# Fitting an antibody to a STAS domain-containing protein

This site on a STAS domain-containing protein poses a problem of mixed chemistry. Its helices and loops display hydrocarbon side chains, which favor burial, beside charged and polar groups, which need partners when they give up water. The binder, an antibody Fv, must accommodate both.

Target sequence: MVQYLNQQLVVSGKIDFENAEQQYQAGLAIIKKQQSFPLVVDLTELEHGSTLALAVLVQWLRETPKNTGLHFKNVPEKMLKIIQACHLQDDLQMI

Starting binder: VH: QVQLVQSGAEVKKPGASVKVSCKASGYTSTDFTMHWVRQAPGQGLEWMGWISIKSGKTNFAQIFQGRVTLTRDTSISTAYMDLNRLKSDDTAVYYCARIKFEESDDVDILDAVWGAGTTVTVSS VL: DIQMTQSPSSLSASVGDRVTITCQASQDIILVLNWYQQQPGKAPKLLIYDASNLQTGVPSRFSGSGSGTDFTFTISSLQPEDIGTYYCQQYFFTFTFGGGTKLEIK

Folding the sequences together gives this model.
Amino acid sequence: MVQYLNQQLVVSGKIDFENAEQQYQAGLAIIKKQQSFPLVVDLTELEHGSTLALAVLVQWLRETPKNTGLHFKNVPEKMLKIIQACHLQDDLQMI
Amino acid sequence: QVQLVQSGAEVKKPGASVKVSCKASGYTSTDFTMHWVRQAPGQGLEWMGWISIKSGKTNFAQIFQGRVTLTRDTSISTAYMDLNRLKSDDTAVYYCARIKFEESDDVDILDAVWGAGTTVTVSS
Amino acid sequence: DIQMTQSPSSLSASVGDRVTITCQASQDIILVLNWYQQQPGKAPKLLIYDASNLQTGVPSRFSGSGSGTDFTFTISSLQPEDIGTYYCQQYFFTFTFGGGTKLEIK
């Protein structure tokens, strides 16, 4: 599930085949309404940071000004390993 | 061990419909996605869509939207692909494939099982 | 829509050769890419998932690498039973197969 709470994009549950496009579009709608950046993306409740979940986060990032408008909070340990394998550490602002 | 058993070959005329079944045996969980992929003679693989066996939610390739219907019957672990308004270029082998990610702390394990295919011939 | 451009479309090699097949995505798919083998008259078989993970029971001569938009599939020493067509396949939102690489023995 993707929600706008406390001026943050909050991601909870799993992102999988069934919901990835729906979750992407929900987050994109929140991003497109932003009047200023950066927007914090809170991943505390994201279950099992999968490769597909990371792909959704990167696509959101690319819809922001200069591809730098998102700061990612509480990135899951599994996803950190994938980020390192893809050499995305410098592209993703993690807080 | 999971096996996918597909219904038998079909011969259809242009304008007709076809319904292909795909039964998952040896597995009782409904937590998987059934994909449909076709292959015309001498051609590559073409993804048509998927259906979640648990929820019944579907997603389709754009070129098949409005022509394909995916359904399932969880009581018999069977998925169905219905393609309408058949044309001669719909002649192909139609595959079902079960896709499931097994959760892991490091790398998810992908379990993919394919049916043997169902030949559908569309001729006048 | 994400397109997958696979190269080469066909390849002829000798037993024991190193075989390399490439796949390019039209946009960044991170590691969301699988490799399949289809032998003549058979259903496709998953060999590699998420770019580099070898499926259970697949011989170690098969490998995959790459991320982002550029992916490579390698057979380290070609065997006679490796004849067939190889497909890359992305699974970001929808599914898209590459055009395939038909592998023949010289």

All structures and binding outcomes here are computed predictions, not assay measurements. Numbering is sequential along each chain, rather than by an antibody convention. Each design is made from and compared with the reference, the best design so far.

## Heavy-chain tryptophan 50 to valine; light-chain leucine 31 to aspartate and aspartate 50 to serine

Heavy-chain Trp50 rests against target Glu18. Light-chain Leu31 and Asp50 touch target Thr51, and the leucine also reaches Cys86.

The predicted consequence for complex formation is a large loss. No reliable pose emerges, so contacts cannot explain it.

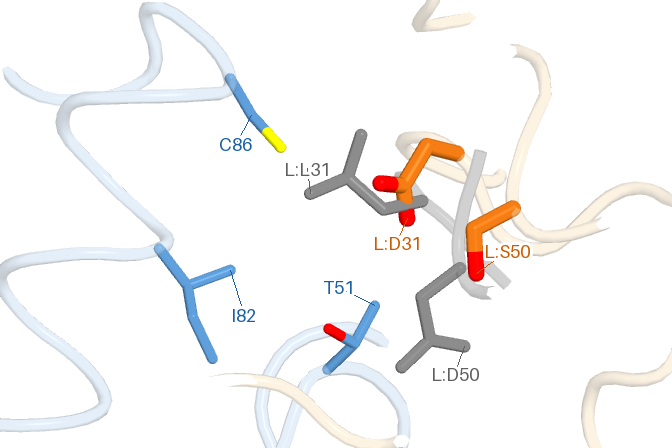
Light-chain leucine 31 to aspartate and aspartate 50 to serine near target Thr51 and Cys86, with old side chains gray, new ones orange and target residues blue. Throughout, dashed lines are the polar contacts of just the one model drawn; the text counts only contacts that most of the models share.

## Heavy-chain serine 52 to glutamine; light-chain aspartate 28 to asparagine and leucine 31 to tyrosine

Heavy-chain Ser52 hydrogen-bonds to target Glu18. Light-chain Asp28 forms a salt bridge with target Arg62, and light-chain Leu31 touches target Thr51 and Cys86.

These replacements are likely very detrimental to binding. The tyrosine additionally reaches target Leu54 and Leu88, but the serine's bond disappears and the salt bridge becomes a hydrogen bond. The polar losses may outweigh the added packing.

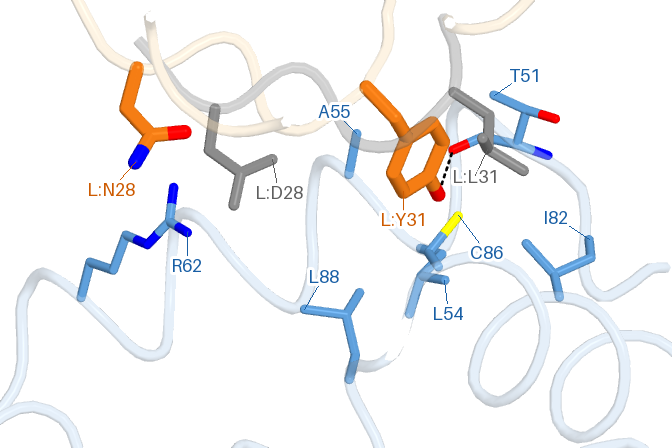
Light-chain leucine 31 to tyrosine and aspartate 28 to asparagine, with target Thr51, Leu54, Arg62 and Leu88.

## Heavy-chain aspartate 106 to tryptophan; light-chain leucine 31 to phenylalanine, aspartate 50 to asparagine and tyrosine 91 to leucine

Heavy-chain Asp106 pairs with target Lys81. Light-chain Leu31 and Asp50 touch target Thr51, and light-chain Tyr91 meets target Leu52.

Predicted binding trails that of the reference. The tryptophan finds a broad patch around target His48 and Met79, but the pose shifts and salt bridges to target Lys78 and Lys81 vanish. The added bulk may displace useful contacts.

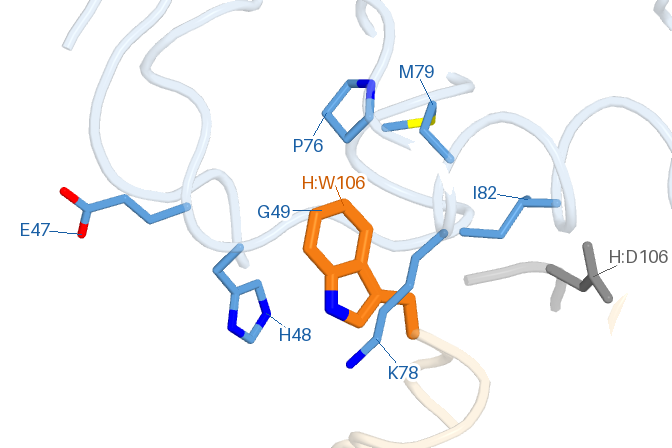
Heavy-chain aspartate 106 to tryptophan near target His48, Lys78 and Met79, with the old binder overlaid on the new pose.

## Heavy-chain glutamate 103 to proline

This CDR-H3 glutamate forms a salt bridge with target Lys14 and a hydrogen bond with His48.

The predicted verdict is an equivalent binder, and the reference stays. Proline only leans on target His48, so those polar bonds seem dispensable, or are offset by a stiffer loop.

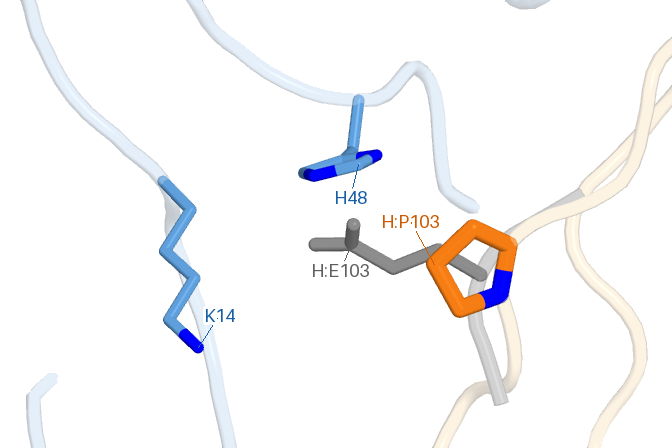
Heavy-chain glutamate 103 to proline beside target Lys14 and His48.

## Heavy-chain serine 55 to tryptophan and lysine 57 to arginine; light-chain phenylalanine 92 to tyrosine

Both heavy-chain residues hydrogen-bond to target Glu18, the lysine also to Gln22. Light-chain Phe92 covers target Leu52, Ala55, Val56 and Gln59.

In silico, affinity declines. The tyrosine hydrogen-bonds to target Gln59 and the Ala55 backbone, but the heavy-chain replacements only graze target Glu18. Their lost bonds are a plausible cost.

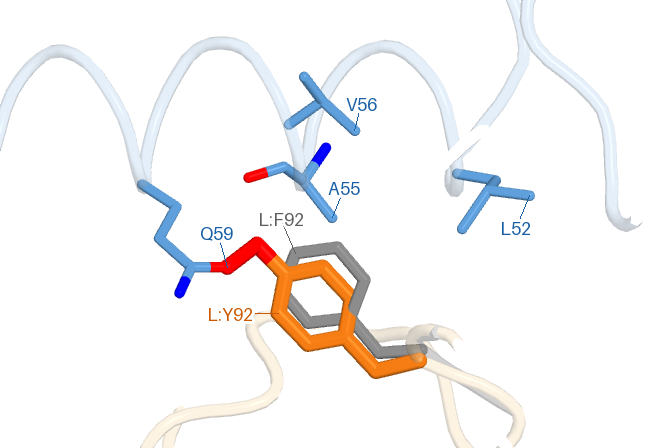
Light-chain phenylalanine 92 to tyrosine near target Leu52, Ala55 and Gln59.

## Heavy-chain phenylalanine 101 to tyrosine; light-chain phenylalanines 92 and 95 to leucine

Heavy-chain Phe101 and light-chain Phe95 contact target Phe17, while light-chain Phe92 lies along the helix from target Leu52 to Gln59.

Predicted affinity rises, and this design becomes the reference. Both contacts with target Phe17 persist, and light-chain Leu92 touches only target Gln59. The contacts neither explain the gain nor single out a replacement.

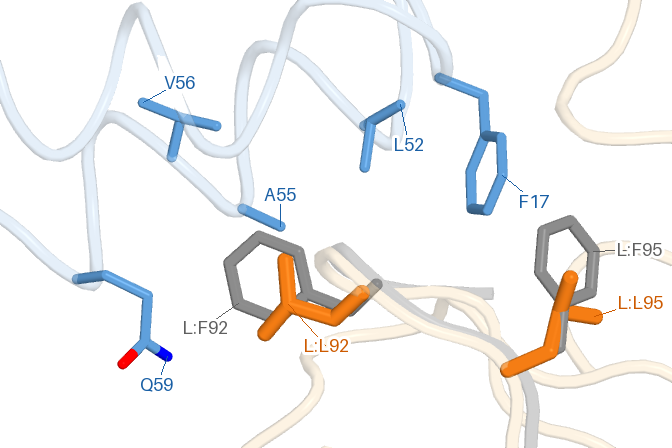
Light-chain phenylalanines 92 and 95 to leucine, with target Phe17, Leu52 and Gln59.

## Light-chain tyrosine 91 to arginine

In the reference, this CDR-L3 ring touches target Phe17 and Leu52.

The computed effect on complex formation is a loss. Arginine keeps only the Phe17 contact and probably suffers from placing a charge among nonpolar groups.

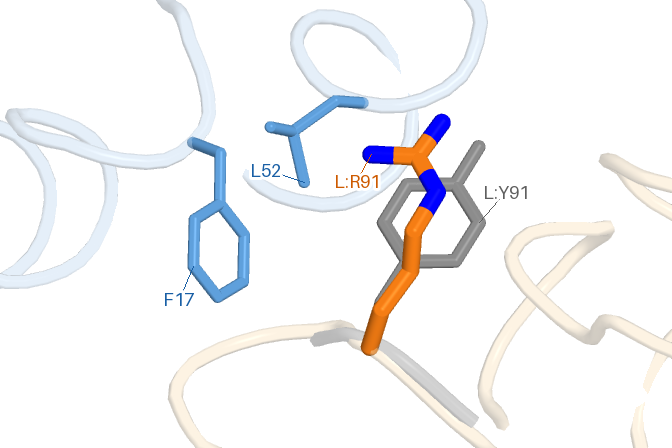
Light-chain tyrosine 91 to arginine beside target Phe17 and Leu52.

## Light-chain tyrosine 91 to proline

The same ring, spanning target Phe17 and Leu52, is replaced.

This is likely very harmful to binding. Proline also loses target Leu52 and may distort the loop. Since charged and uncharged replacements both fare poorly, the ring's shape probably matters.

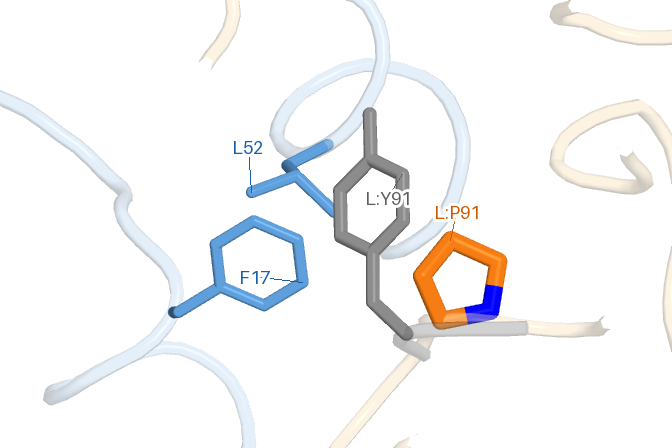
Light-chain tyrosine 91 to proline beside target Phe17 and Leu52.

## Heavy-chain glutamate 102 to glutamine; light-chain leucine 92 to glutamine, phenylalanine 93 to tryptophan and leucine 95 to tyrosine

Heavy-chain Glu102 touches target Ser50. Light-chain Leu92 meets target Gln59, light-chain Phe93 covers target Ala20, Glu21 and Tyr24, and light-chain Leu95 meets target Phe17.

Modelled binding falls far behind the reference. The tryptophan adds target Val56 and light-chain Gln92 hydrogen-bonds to target Gln59, but heavy-chain Gln102 disengages and heavy-chain His35 leaves target Phe17. The larger rings may crowd the interface.

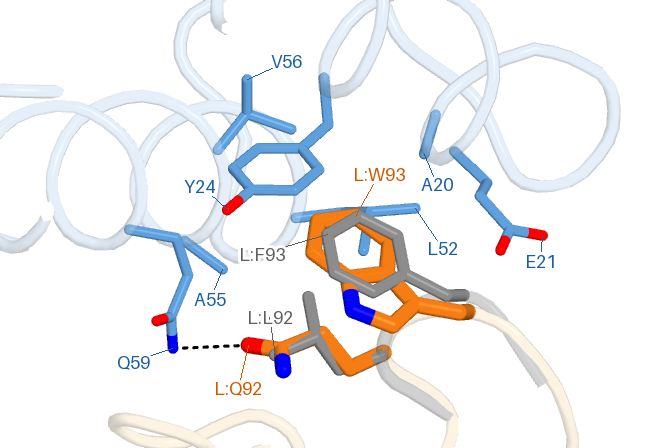
Light-chain phenylalanine 93 to tryptophan and leucine 92 to glutamine, with target Tyr24, Val56 and Gln59.

## Light-chain isoleucine 30 to valine

This CDR-L1 isoleucine sits against target Ala55, Val58 and Leu88.

The predicted verdict is an improved binder, which becomes the reference. Valine trades target Leu88 for Leu54. One carbon smaller but still branched and nonpolar, it probably fits the helix more closely.

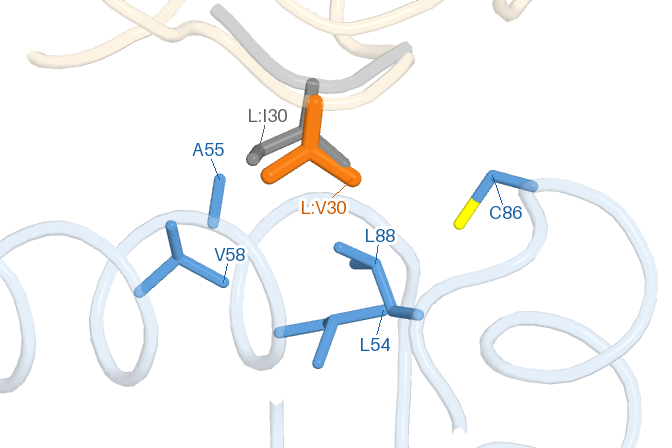
Light-chain isoleucine 30 to valine, with target Leu54, Ala55, Val58 and Leu88.

## Heavy-chain isoleucine 99 to phenylalanine

This CDR-H3 isoleucine has no lasting target contact in the reference.

Computed affinity is on par with the reference, which stays. Phenylalanine makes no lasting contact either, and gains and losses elsewhere may cancel.

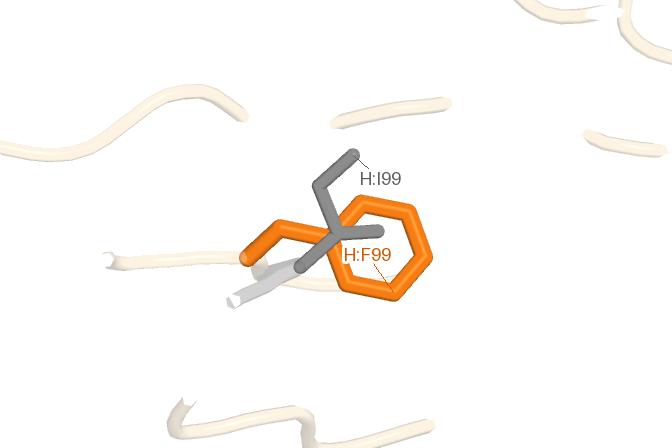
Heavy-chain isoleucine 99 to phenylalanine, with no target residue near enough to draw.

## Heavy-chain isoleucine 99 to phenylalanine, glutamate 103 to proline and alanine 112 to methionine; light-chain leucine 95 to phenylalanine

None of these heavy-chain residues consistently touches the target in the reference. Light-chain Leu95 contacts target Phe17.

Predicted affinity rises, and all four replacements enter the reference. Both new phenylalanines meet target Phe17, and the proline lies against target Lys14, His48 and Ser50, while the methionine stays clear. Heavy-chain Tyr101 gains hydrogen bonds to target Ser50 and the Leu52 backbone. The first two replacements were each neutral alone in earlier designs, so the combination may help by reshaping CDR-H3.

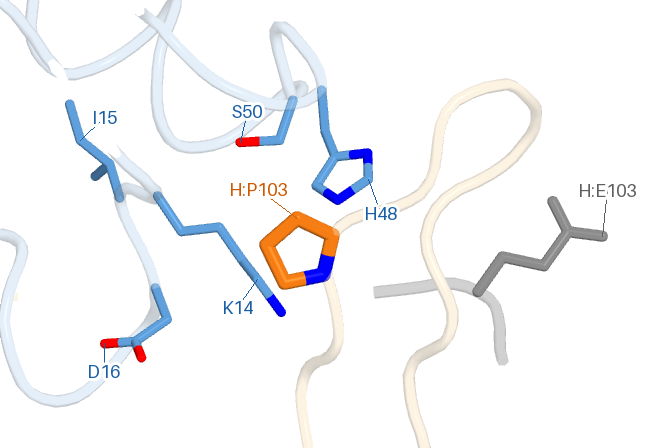
Heavy-chain glutamate 103 to proline near target Lys14, His48 and Ser50, with the old binder overlaid on the new pose.

## Heavy-chain proline 103 to asparagine, serine 104 to leucine and aspartate 105 to leucine; light-chain leucine 92 to threonine

The proline contacts target Lys14, His48 and Ser50. The serine's backbone hydrogen-bonds to target Lys78, and the aspartate to His48. Light-chain Leu92 touches target Ala55 and Gln59.

Complex formation suffers a predicted loss. Asparagine adds hydrogen bonds and the backbone bond at heavy-chain 104 survives, but the aspartate's bond goes and threonine only brushes the target. A looser loop and thinner packing may both contribute.

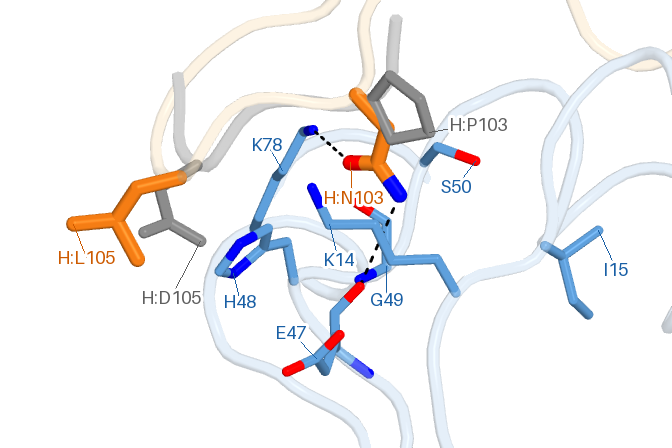
Heavy-chain proline 103 to asparagine and aspartate 105 to leucine, with target His48, Ser50 and Lys78.

## Heavy-chain tryptophan 50 to glycine, tyrosine 101 to valine and serine 104 to threonine; light-chain valine 30 to aspartate

The tryptophan touches target Phe17, the tyrosine bonds to target Ser50 and Leu52, and the serine's backbone to target Lys78. Light-chain Val30 covers target Leu54, Ala55 and Val58.

The set is likely detrimental to binding. Threonine keeps the backbone bond, but both ring positions lose contact and aspartate touches only target Ala55. Lost packing and a charge beside hydrocarbon are plausible causes.

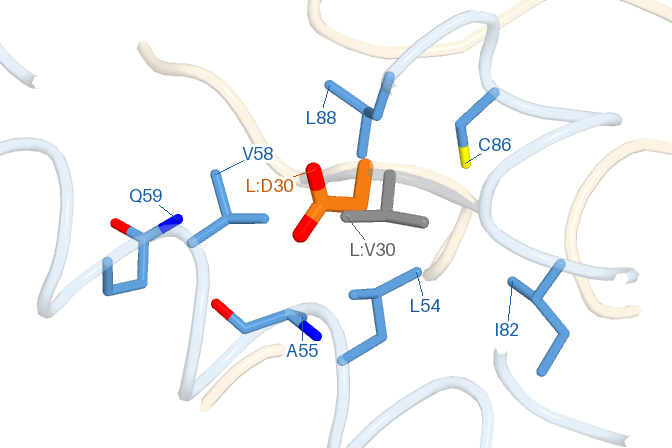
Light-chain valine 30 to aspartate facing target Leu54, Ala55 and Val58.

## Heavy-chain serine 52 to methionine and aspartate 108 to glycine; light-chain valine 32 to isoleucine and tyrosine 91 to glycine

The serine hydrogen-bonds to target Glu18, while the aspartate bonds to target Thr51 and pairs with Lys78. The valine touches target Leu52, and the tyrosine target Phe17.

Predicted binding trails the reference by a wide margin. Methionine offers only packing, isoleucine moves to target Thr51 and Ala55, and the glycines contribute almost nothing. Several anchors vanish together, probably sharing the cost.

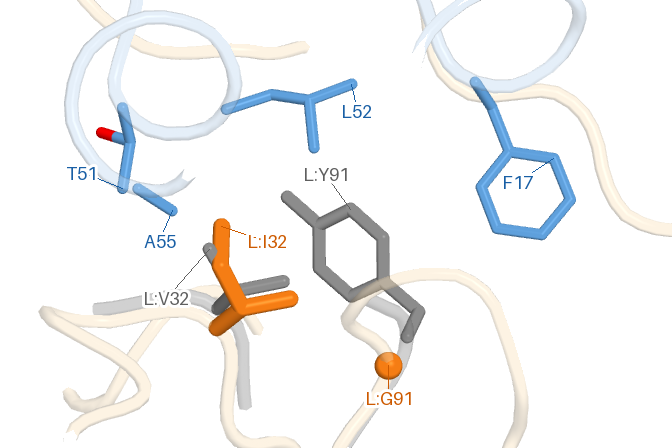
Light-chain valine 32 to isoleucine and tyrosine 91 to glycine, with target Phe17, Thr51, Leu52 and Ala55.

## Heavy-chain tyrosine 101 to tryptophan, proline 103 to arginine and aspartate 105 to alanine

The tyrosine hydrogen-bonds to target Ser50 and Leu52, the proline touches target Lys14, His48 and Ser50, and the aspartate bonds to target His48.

The predicted verdict is an impaired binder. Tryptophan meets target Phe17, arginine keeps only target His48, and alanine hardly reaches the surface. The lost hydrogen bonds probably matter.

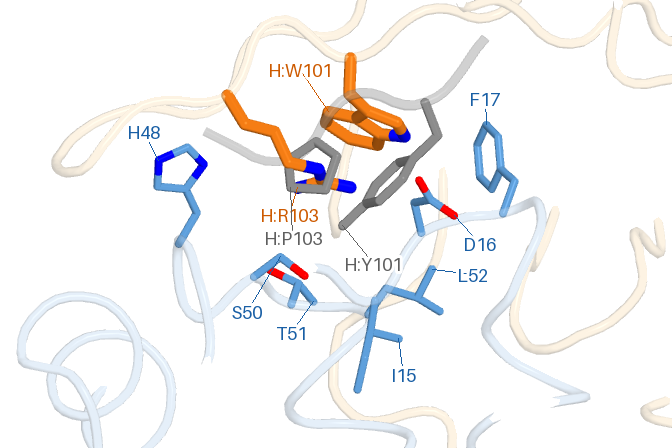
Heavy-chain tyrosine 101 to tryptophan and proline 103 to arginine, with target Phe17, His48, Ser50 and Leu52.

## Heavy-chain proline 103 to glutamate; light-chain valine 30 to isoleucine and leucine 92 to phenylalanine

These replacements restore starting residues. The proline touches target Lys14, His48 and Ser50, the valine target Leu54, Ala55 and Val58, and the leucine target Ala55 and Gln59.

In silico, affinity declines sharply. The salt bridge to target Lys14 returns and phenylalanine covers more helix, yet heavy-chain Tyr101 loses its hydrogen bonds. The larger side chains may disturb the overall fit.

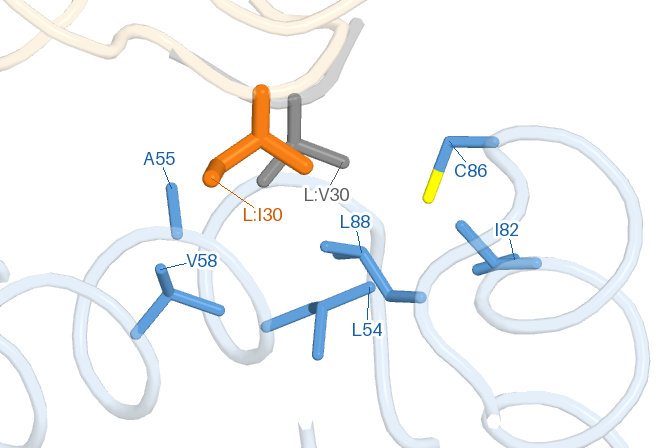
Light-chain valine 30 to isoleucine near target Leu54, Ala55 and Val58.

## What the target wants

The best design carries heavy-chain Phe99, Tyr101, Pro103 and Met112 with light-chain Val30 and Leu92. It is predicted to bind far better than the start, through a confidently modelled interface.

Final binder: VH: QVQLVQSGAEVKKPGASVKVSCKASGYTSTDFTMHWVRQAPGQGLEWMGWISIKSGKTNFAQIFQGRVTLTRDTSISTAYMDLNRLKSDDTAVYYCARFKYEPSDDVDILDMVWGAGTTVTVSS VL: DIQMTQSPSSLSASVGDRVTITCQASQDIVLVLNWYQQQPGKAPKLLIYDASNLQTGVPSRFSGSGSGTDFTFTISSLQPEDIGTYYCQQYLFTFTFGGGTKLEIK

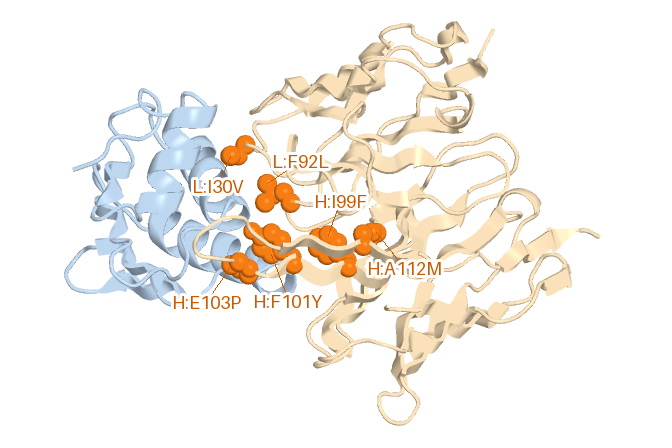
The final complex, with the target pale blue, the binder pale orange and side chains differing from the start as orange spheres.

The predictions favor surrounding target Phe17 with rings: heavy-chain Trp50 and Phe99, and light-chain Tyr91 and Phe95. Along the target helix from Leu52 to Gln59, they favor modest aliphatic side chains at light-chain 30, 32 and 92. Single replacements directly support Tyr91 and Val30 in the light chain; the other preferences are inferred from combinations and contacts.

Polar partners appear best kept at heavy-chain Ser52 and Lys57 for target Glu18, heavy-chain Tyr101 for target Ser50, and heavy-chain Asp108 for target Thr51 and Lys78, with proline at heavy-chain 103.

The predictions argue against replacing the light-chain 91 ring, putting charge or large rings at light-chain 30 or 31, and trading established hydrogen bonds for bulk.